# Reading a minibinder interface on a Hydrogenovibrio Mor domain protein

The target was a Mor transcription activator domain-containing protein from Hydrogenovibrio, possibly just one domain of it: MPETAYVEDDLSVVERVNQAVGFNATNELCARFGGRTFYVPANPSDKHIITILLGKQKAMRLGELIGGQSIELPALREVRKIKEEDRICRLYAIGATDREIFDTFDISKSQLDRLKKRNKSLIEAYIIIIDKNCGLFSSLKGGK

The starting design was a 76-residue minibinder: KRYHLKDVLKILKKQPDVFRKEAESLMKILLGLPDSDDDDIEDITVDALDIKELMIAFRRFKPFSKAADELEKLLQ

The two are predicted to dock like this:
């Protein structure tokens, strides 16, 4: 039956990701990576952001079905706001100051304070990844 | 506007080998790219906010302040 291979070629990228990891995991990936190219490793490590965000089982399934490819997930309307929020989280993980955030993004102090509170776990995840993979940057950031 | 990652990689390749690997690892983390050297990532494109994110990161690490200046030129 050639239909299966042909149908997979016709599926959108987001439909293939949804088939691999399910609706909630697909939305989380779109929230973080929508609108940019996103590489899916064939065997995501425990340290890879995909594994941290989705858990080991779903990360491995994504790697099995679409691994070794760069994909572009759609930018959802909600994701545009969350995508900027994720950039800010990564910047805090490398030690960016509030002033650097205000100079780069159109965000109020109250919005930034709420962002930091709701994203403490995500910021910590990025710190751990940077510490394990880019130790030189981590020790320099430690100068606060 | 979109930028080619290979232009960013050219800038990073000008750095000494020991610092270049760290900068590439940080770039891959910040952009959500794989940590393997055998992946073909040069055809990936990024936007202006991605470049600004890298500039902020590299300016915090003195050996890469020159790379941050070159990234700023890409935005012009």
């Amino acid at each position: 039956m050639p239909e299966t291979a042909y149908v997979e070629d016709d599926l959108s990228v987001v439909e293939r990701v949804n088939q691999a990891v399910g609706f909630n995991a697909t939305n989380e990936l779109c929230a973080r990576f929508g609108g940019r190219t996103f590489y899916v490793p064939a065997n995501p490590s425990d340290k890879h952001i995909i594994t941290i965000l989705l858990g080991k089982q779903k990360a491995m399934r994504l790697g099995e079905l679409i691994g070794g490819q760069s994909i572009e997930l759609p930018a959802l309307r909600e994701v545009r706001k969350i995508k900027e929020e994720d950039r800010i989280c990564r910047l805090y993980a490398i030690g960016a100051t509030d002033r650097e955030i205000f100079d780069t993004f159109d965000i109020s102090k109250s919005q930034l304070d709420r962002l930091k509170k709701r994203n403490k776990s995500l910021i910590e995840a990025y710190i751990i990844i940077i510490d394990k993979n880019c130790g030189l940057f981590s020790s320099l950031k430690g100068g606060k | 506007k979109r930028y080619h990652l290979k232009d960013v990689l050219k800038i990073l390749k000008k750095q000494p080998d020991v610092f270049r690997k760290e900068a590439e690892s940080l770039m891959k983390i910040l952009l959500g790219l794989p940590d393997s050297d055998d992946d073909d990532i040069e055809d990936i494109t990024v936007d202006a906010l991605d470049i600004k994110e890298l500039m902020i990161a590299f300016r915090r690490f003195k050996p890469f302040s020159k790379a941050a200046d070159e990234l700023e030129k890409l935005l012009q």

The site was mostly helical. The binder's helix 2 lay against the target's Ile129, Ile130, Cys134, Leu136 and Phe137, while its helix 4 crossed the target's Leu91 and Ile94, flanked by the charged Arg87, Arg90 and Glu100.

Nothing was tested at the bench: all structures and effects on binding were computed. Each variant was compared with the parent sequence, the best design at that point, which changed only when a variant improved on it. Mutations always refer to the binder.

## 1. p.Arg2Gln + p.Ile44Leu

Both residues sat in loops: Arg2 had no steady target contact, and Ile44 grazed the target's Thr37. The variant was predicted to be about as good a binder as the parent sequence. The pose shifted, and neither new residue held a contact, suggesting that little had depended on these side chains.

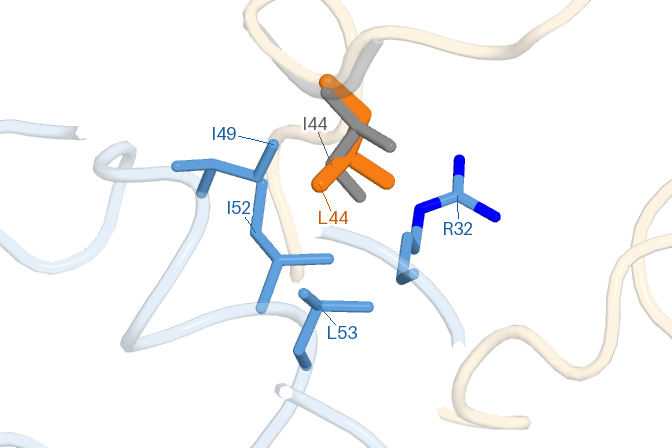
p.Ile44Leu near target Arg32, Ile49, Ile52 and Leu53, with the old binder overlaid on the new pose (old side chain gray, new orange, target blue). Dashes in these pictures mark polar contacts in a single prediction; some don't hold up in repeat predictions, and the text doesn't count them.

## 2. p.Ile56Leu + p.Arg60Ser

On helix 4, Ile56 packed against the target's Leu91. Arg60 formed a salt bridge with target Glu100 and hydrogen-bonded to the backbone of Ile94 and Gly95. Making both mutations would probably compromise binding. The complex could not be modelled confidently. Serine lacks arginine's reach and charge, a plausible cost, but either mutation could have been responsible.

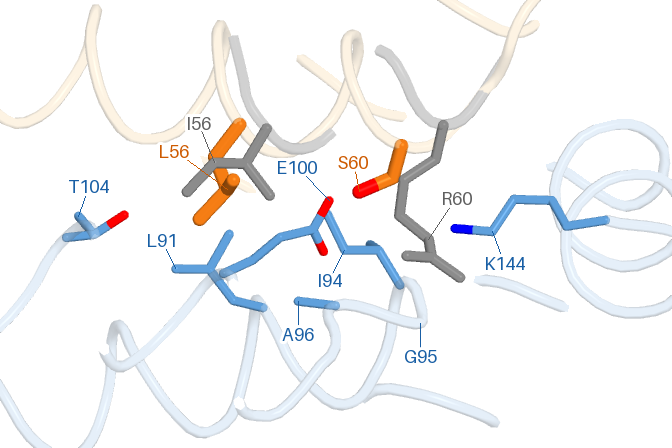
p.Ile56Leu + p.Arg60Ser near target Leu91, Ile94, Gly95 and Glu100.

## 3. p.Glu53Ser

Glu53, on helix 4, formed salt bridges with the target's Arg87 and Arg90 and packed against Leu91. The predicted effect was strongly favorable, and this variant became the parent sequence. Ser53 kept the Leu91 contact without either bridge, and binder Ile56 gained packing against target Glu100. Burying a carboxylate means stripping away its water, which may have cost more than the bridges repaid. A smaller residue may also have let the helix settle.

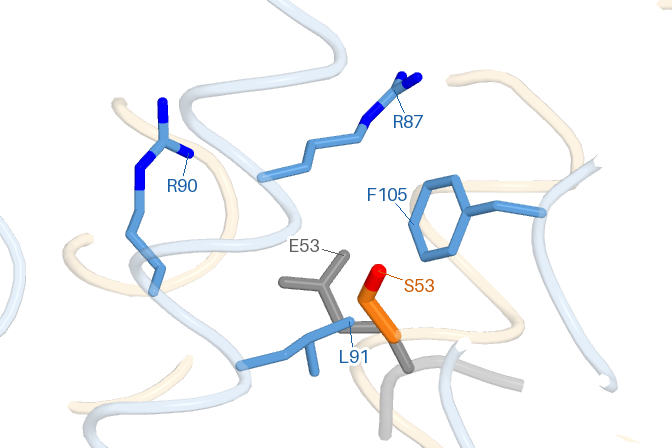
p.Glu53Ser with target Arg87, Arg90, Leu91 and Phe105.

## 4. p.Asp40Glu

Asp40, on helix 3, formed a salt bridge with the target's Lys58. The variant was modelled to bind about as well as the parent sequence. Glu40 made no steady contact, so the bridge had probably been worth little, as is common for ion pairs exposed to water.

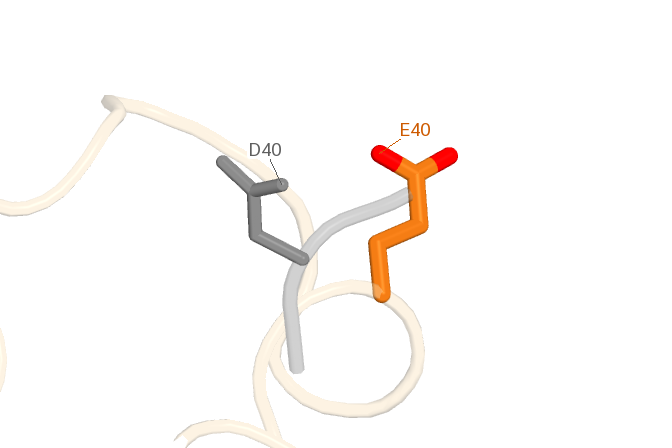
p.Asp40Glu, with the old binder overlaid on the new pose and no target residue close enough to draw.

## 5. p.Val18Tyr + p.Asp39Glu

Val18, on helix 2, brushed the target's Leu136, while Asp39, on helix 3, had no steady partner. These mutations would probably leave binding much the same. Tyr18 packed against Leu136 and Glu39 remained free. Extra packing at the rim apparently offered little.

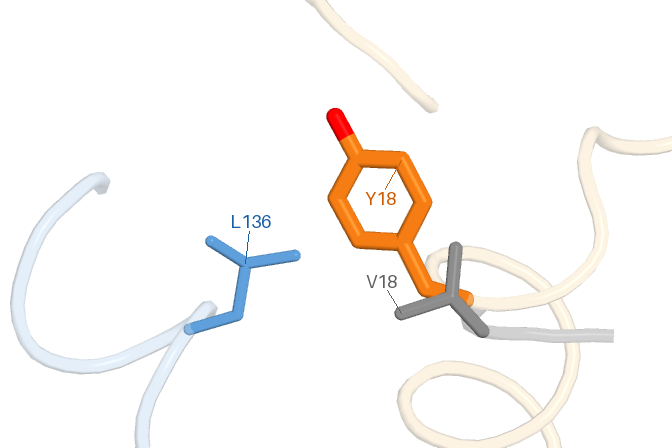
p.Val18Tyr beside target Leu136.

## 6. p.Ile56Thr

Ile56 now packed against the target's Leu91 and Glu100. The computed effect of threonine was unfavorable. Thr56 kept Leu91 and hydrogen-bonded to target Thr104, but lost Glu100, and other contacts rearranged. Threonine is branched like isoleucine but smaller and polar, and its hydrogen bond probably could not replace isoleucine's close fit.

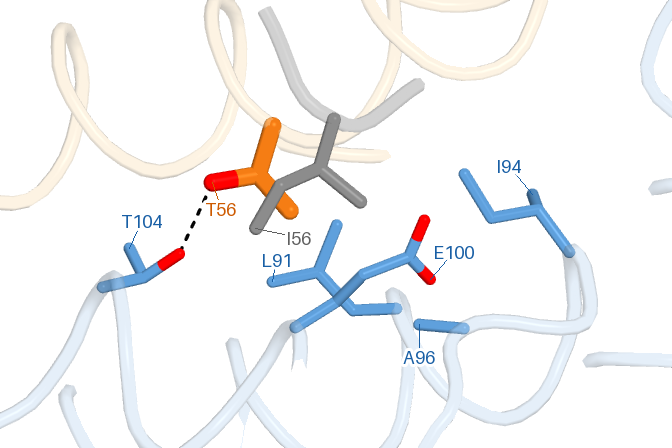
p.Ile56Thr among target Leu91, Glu100 and Thr104.

## 7. p.Asp50Val

Asp50, on helix 4, formed a salt bridge with the target's Arg87. The variant was predicted to be a worse binder than the parent sequence. Val50 only grazed Arg87, and binder Asp47 lost its bridge to that arginine too. Valine offered no polar partner, which may have left Arg87 poorly positioned.

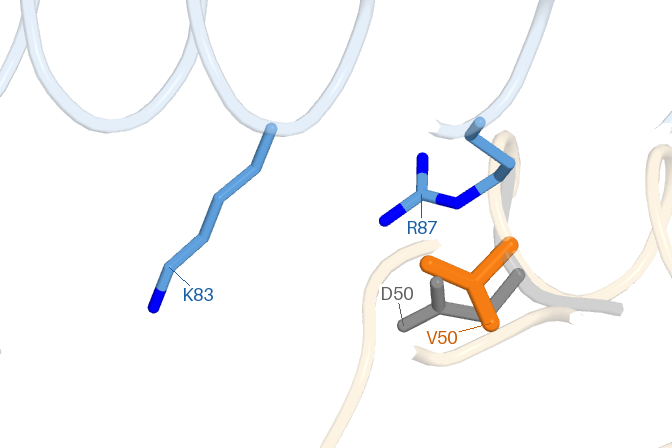
p.Asp50Val near target Lys83 and Arg87.

## 8. p.Ile44His + p.Arg60Lys

Ile44 lightly touched the target's Asn24. Arg60 packed against target Ile94 and Gly95, hydrogen-bonded to their backbone and bridged to Glu100. Together, the mutations were expected to improve binding, and both were carried into the parent sequence.

Lys60 kept the Gly95 hydrogen bond and Glu100 bridge, while His44 had no steady contact. Elsewhere, binder Ser53 and the Leu30 backbone gained hydrogen bonds to target Arg87, and binder Phe19 reached target Leu140. The interface may have seated better, though neither mutation could be credited alone.

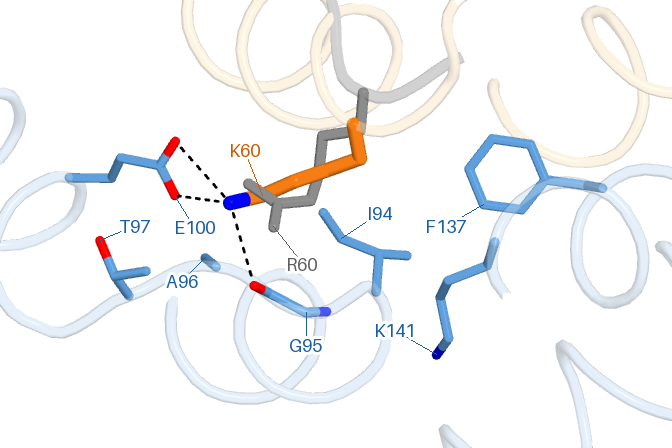
p.Arg60Lys with target Ile94, Gly95 and Glu100.

## 9. p.Leu26Tyr + p.Ile56Leu

Leu26, on helix 2, packed against the target's Cys134 and Phe137, and Ile56 against its Leu91 and Glu100. The predicted effect was strongly unfavorable. Tyr26 added contacts with target Ile94 and Ile130, while Leu56 traded Leu91 for Ala96. The hydrogen bonds from binder residues 30 and 53 to target Arg87 vanished. A bulky ring or altered branching could have disturbed the fit, but the two were not separated.

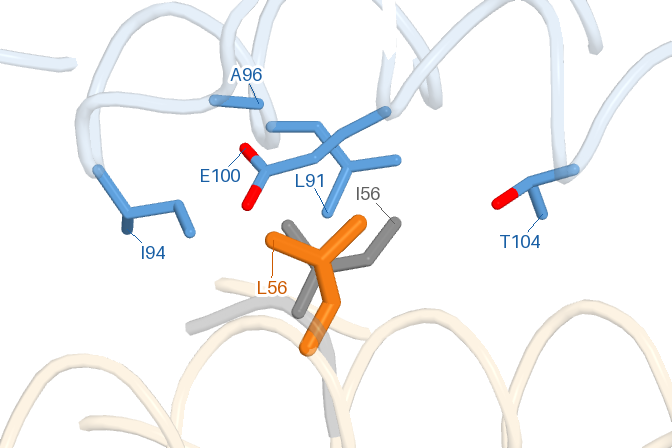
p.Ile56Leu among target Leu91, Ala96 and Glu100.

## 10. p.Asp50Glu

Asp50 still bridged to the target's Arg87. With glutamate there, the design was modelled as a worse binder than the parent sequence. Glu50 preserved the bridge, yet Arg87 lost its hydrogen bonds to binder Leu30 and Ser53. Charge alone therefore seemed insufficient: the extra methylene probably held the arginine in a less useful position.

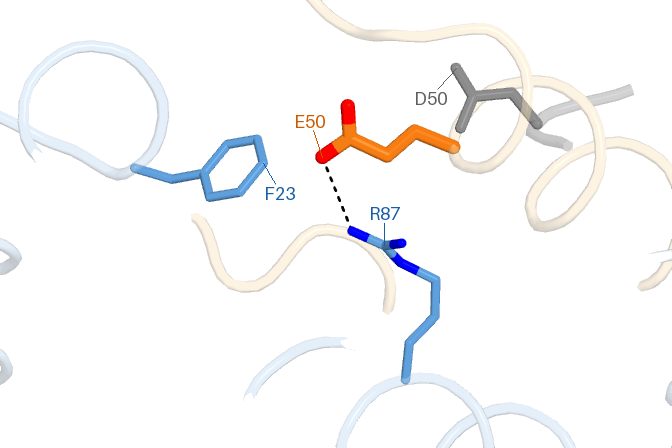
p.Asp50Glu with target Phe23 and Arg87.

## 11. p.Leu30Tyr + p.Asp50Gln

Leu30, on helix 2, packed against the target's Arg87, Arg90 and Leu91 and bonded to Arg87 through its backbone; Asp50 bridged to the same arginine. This pair would probably weaken binding. Tyr30 reached target Ile94 and hydrogen-bonded to the Arg90 backbone, while Gln50 hardly met Arg87. Losing aspartate could explain the result, as in variants 7 and 10, leaving tyrosine's own effect unknown.

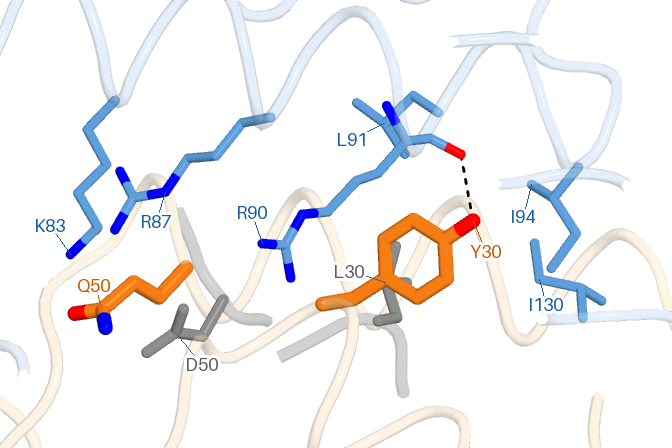
p.Leu30Tyr + p.Asp50Gln near target Arg87, Arg90, Leu91 and Ile94.

## 12. p.Ser25Asn

Ser25, on helix 2, skimmed the target's Asn133 and Cys134. The mutation had no clear predicted effect. Asn25 hydrogen-bonded to the Asn133 backbone, but this probably just replaced a bond to water.

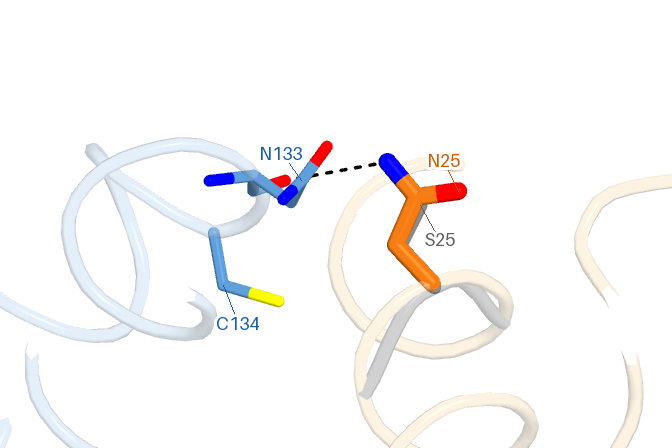
p.Ser25Asn near target Asn133 and Cys134, with the old binder overlaid on the new pose.

## 13. p.Ile29Asn

Ile29, on helix 2, packed against the target's Ile129 and made a backbone hydrogen bond to Arg90. The variant was predicted to bind on a par with the parent sequence. Asn29 kept that bond and packed against target Ile130 instead, suggesting that the backbone mattered more here than the side chain.

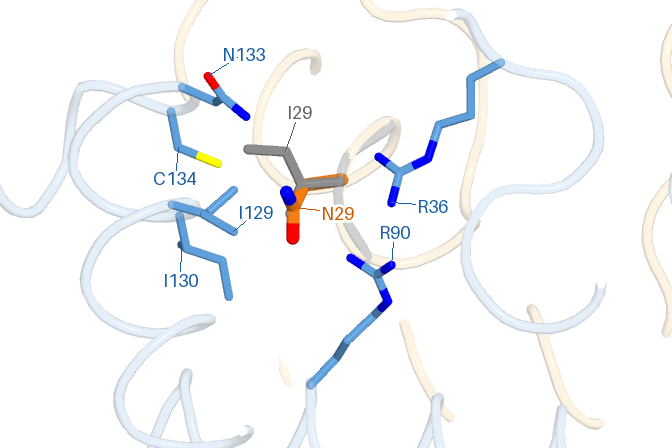
p.Ile29Asn near target Arg90, Ile129 and Ile130, with the old binder overlaid on the new pose.

## 14. p.Leu31Asp + p.Pro63Phe

Leu31, on helix 2, grazed the target's Arg87 and Arg90, while Pro63, on helix 5, packed against its Leu140. These mutations would probably compromise binding severely. Asp31 formed no salt bridge, and Phe63 found no steady contact. Binder Phe19 also lost target Leu140, and Ser53 lost its bond to Arg87. Either mutation might have disturbed the binder's own fold.

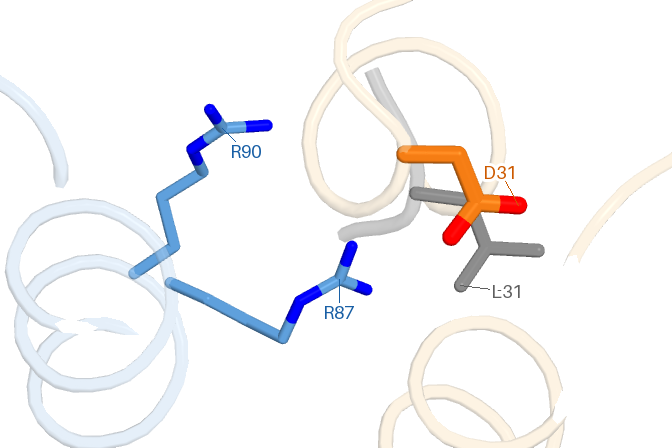
p.Leu31Asp near target Arg87 and Arg90.

## 15. p.Phe19Ile

Phe19, on helix 2, packed against the target's Leu136 and Leu140. The computed effect was negligible. Ile19 only brushed Leu136, so the ring seemed dispensable. Binder residues 30 and 53 lost their bonds to target Arg87, although new contacts with it from binder Asp47 and Leu49 may have compensated.

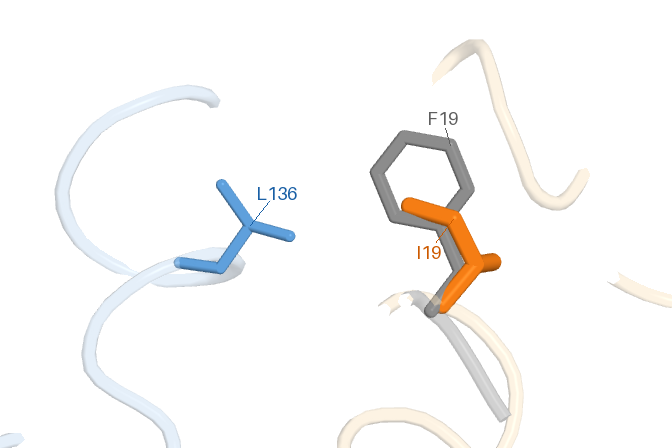
p.Phe19Ile beside target Leu136, with the old binder overlaid on the new pose.

## 16. p.Lys52Tyr

Lys52, on helix 4, packed against the target's Thr104. The variant was predicted to be a poorer binder than the parent sequence. Tyr52 kept that contact, and the changes elsewhere resembled those tolerated in variant 15, so contacts did not explain the decline. Losing a positive charge near target Glu100 and Asp103 was one possibility.

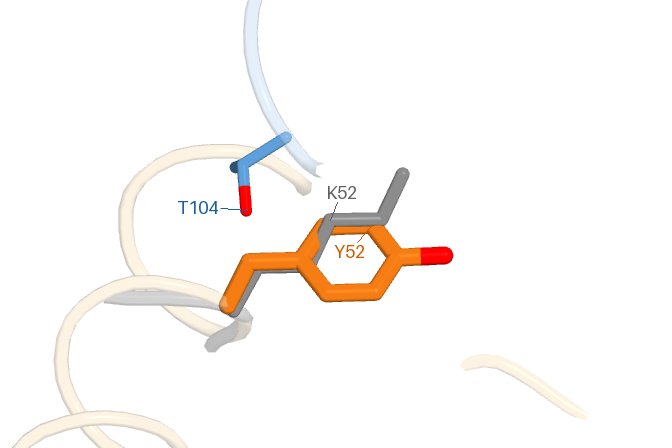
p.Lys52Tyr beside target Thr104.

## 17. p.Leu30Ile

Leu30 packed against the target's Arg87, Arg90 and Leu91, with its backbone bonded to Arg87. Isoleucine was expected to improve binding, and it entered the parent sequence. Ile30 retained the backbone bond and packed against Arg90, Leu91 and Ile94. Tyr30 had also reached Ile94, but isoleucine did so without added bulk, which probably suited this hydrophobic patch.

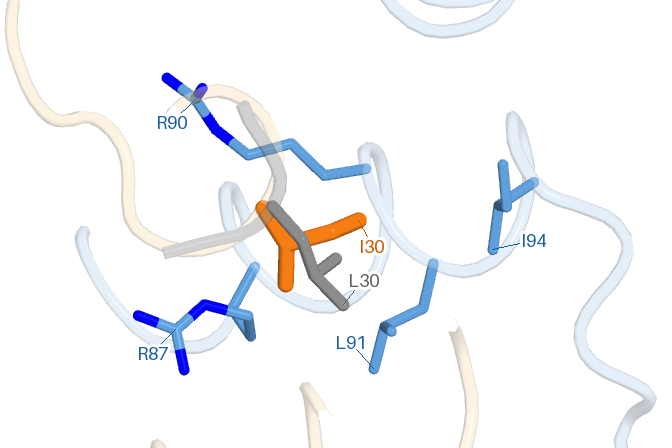
p.Leu30Ile with target Arg87, Arg90, Leu91 and Ile94.

## 18. p.Leu31Met

Leu31 made only glancing contact with the target's Arg87. The predicted effect of methionine was unfavorable. Met31 grazed target Arg90 instead, while binder Ile30 lost its Arg87 bond and Leu91 packing, and binder Leu26 left Ile94 for Cys134. Leucine probably helped indirectly, by positioning helix 2.

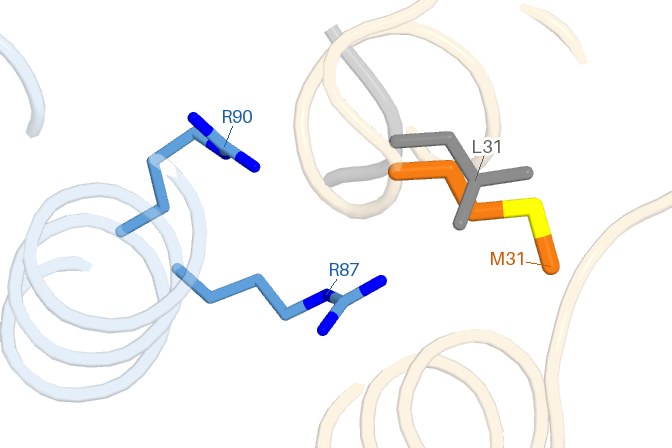
p.Leu31Met near target Arg87 and Arg90.

## 19. p.Glu22Asp

Glu22, on helix 2, lightly touched the target's Cys134 and Leu136. The variant was modelled to be about as good a binder as the parent sequence, and was not kept. Asp22 packed against both residues and hydrogen-bonded to the Leu136 backbone, apparently too peripheral a gain to matter.

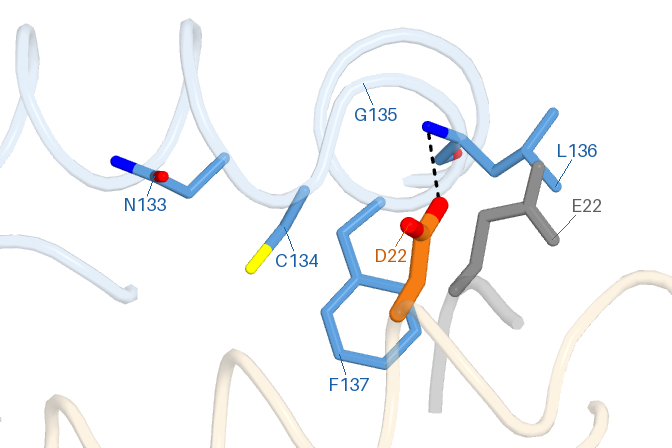
p.Glu22Asp near target Cys134 and Leu136.

## The final design and what the target wants

The best design was variant 17, carrying p.Leu30Ile + p.Ile44His + p.Glu53Ser + p.Arg60Lys: KRYHLKDVLKILKKQPDVFRKEAESLMKIILGLPDSDDDDIEDHTVDALDIKSLMIAFRKFKPFSKAADELEKLLQ

It was predicted to bind far better than the starting design, with a confidently modelled interface in which His44 also hydrogen-bonded to target Asn24.

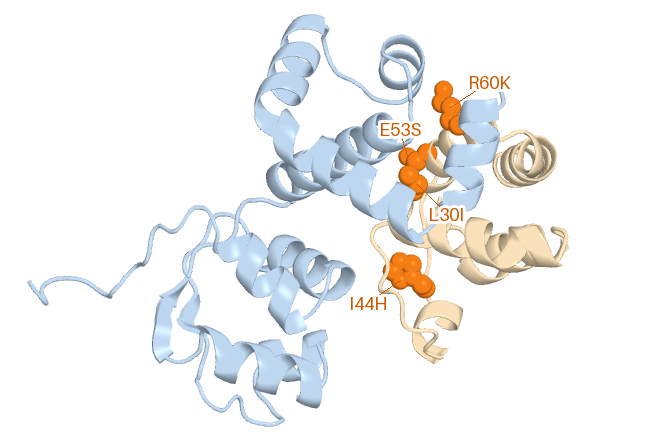
The final complex, with the target pale blue, the binder pale orange and the mutated side chains as orange spheres.

The predictions favored well-fitted aliphatic side chains over the target's Leu91 and Ile94, especially isoleucine at binder positions 30 and 56. Binder Leu26, Ala57 and Phe61 completed the packing around target Ile94 and Phe137. Beside target Arg87, they favored a short acid at binder position 50 and a small serine at 53. Opposite target Glu100, the best design had a long, positive lysine at 60, although its benefit was never isolated.

The predictions argued against glutamate at binder positions 50 or 53, valine at 50, threonine at 56, tyrosine at 52 and methionine at 31. The pairs p.Leu26Tyr + p.Ile56Leu and p.Leu31Asp + p.Pro63Phe fared especially poorly. Binder positions 18, 19, 22, 25, 29, 39 and 40 tolerated the substitutions tried. Overall, the modelled interface rewarded a close fit around the target's Arg87, Leu91 and Ile94 more than extra contacts at its edges.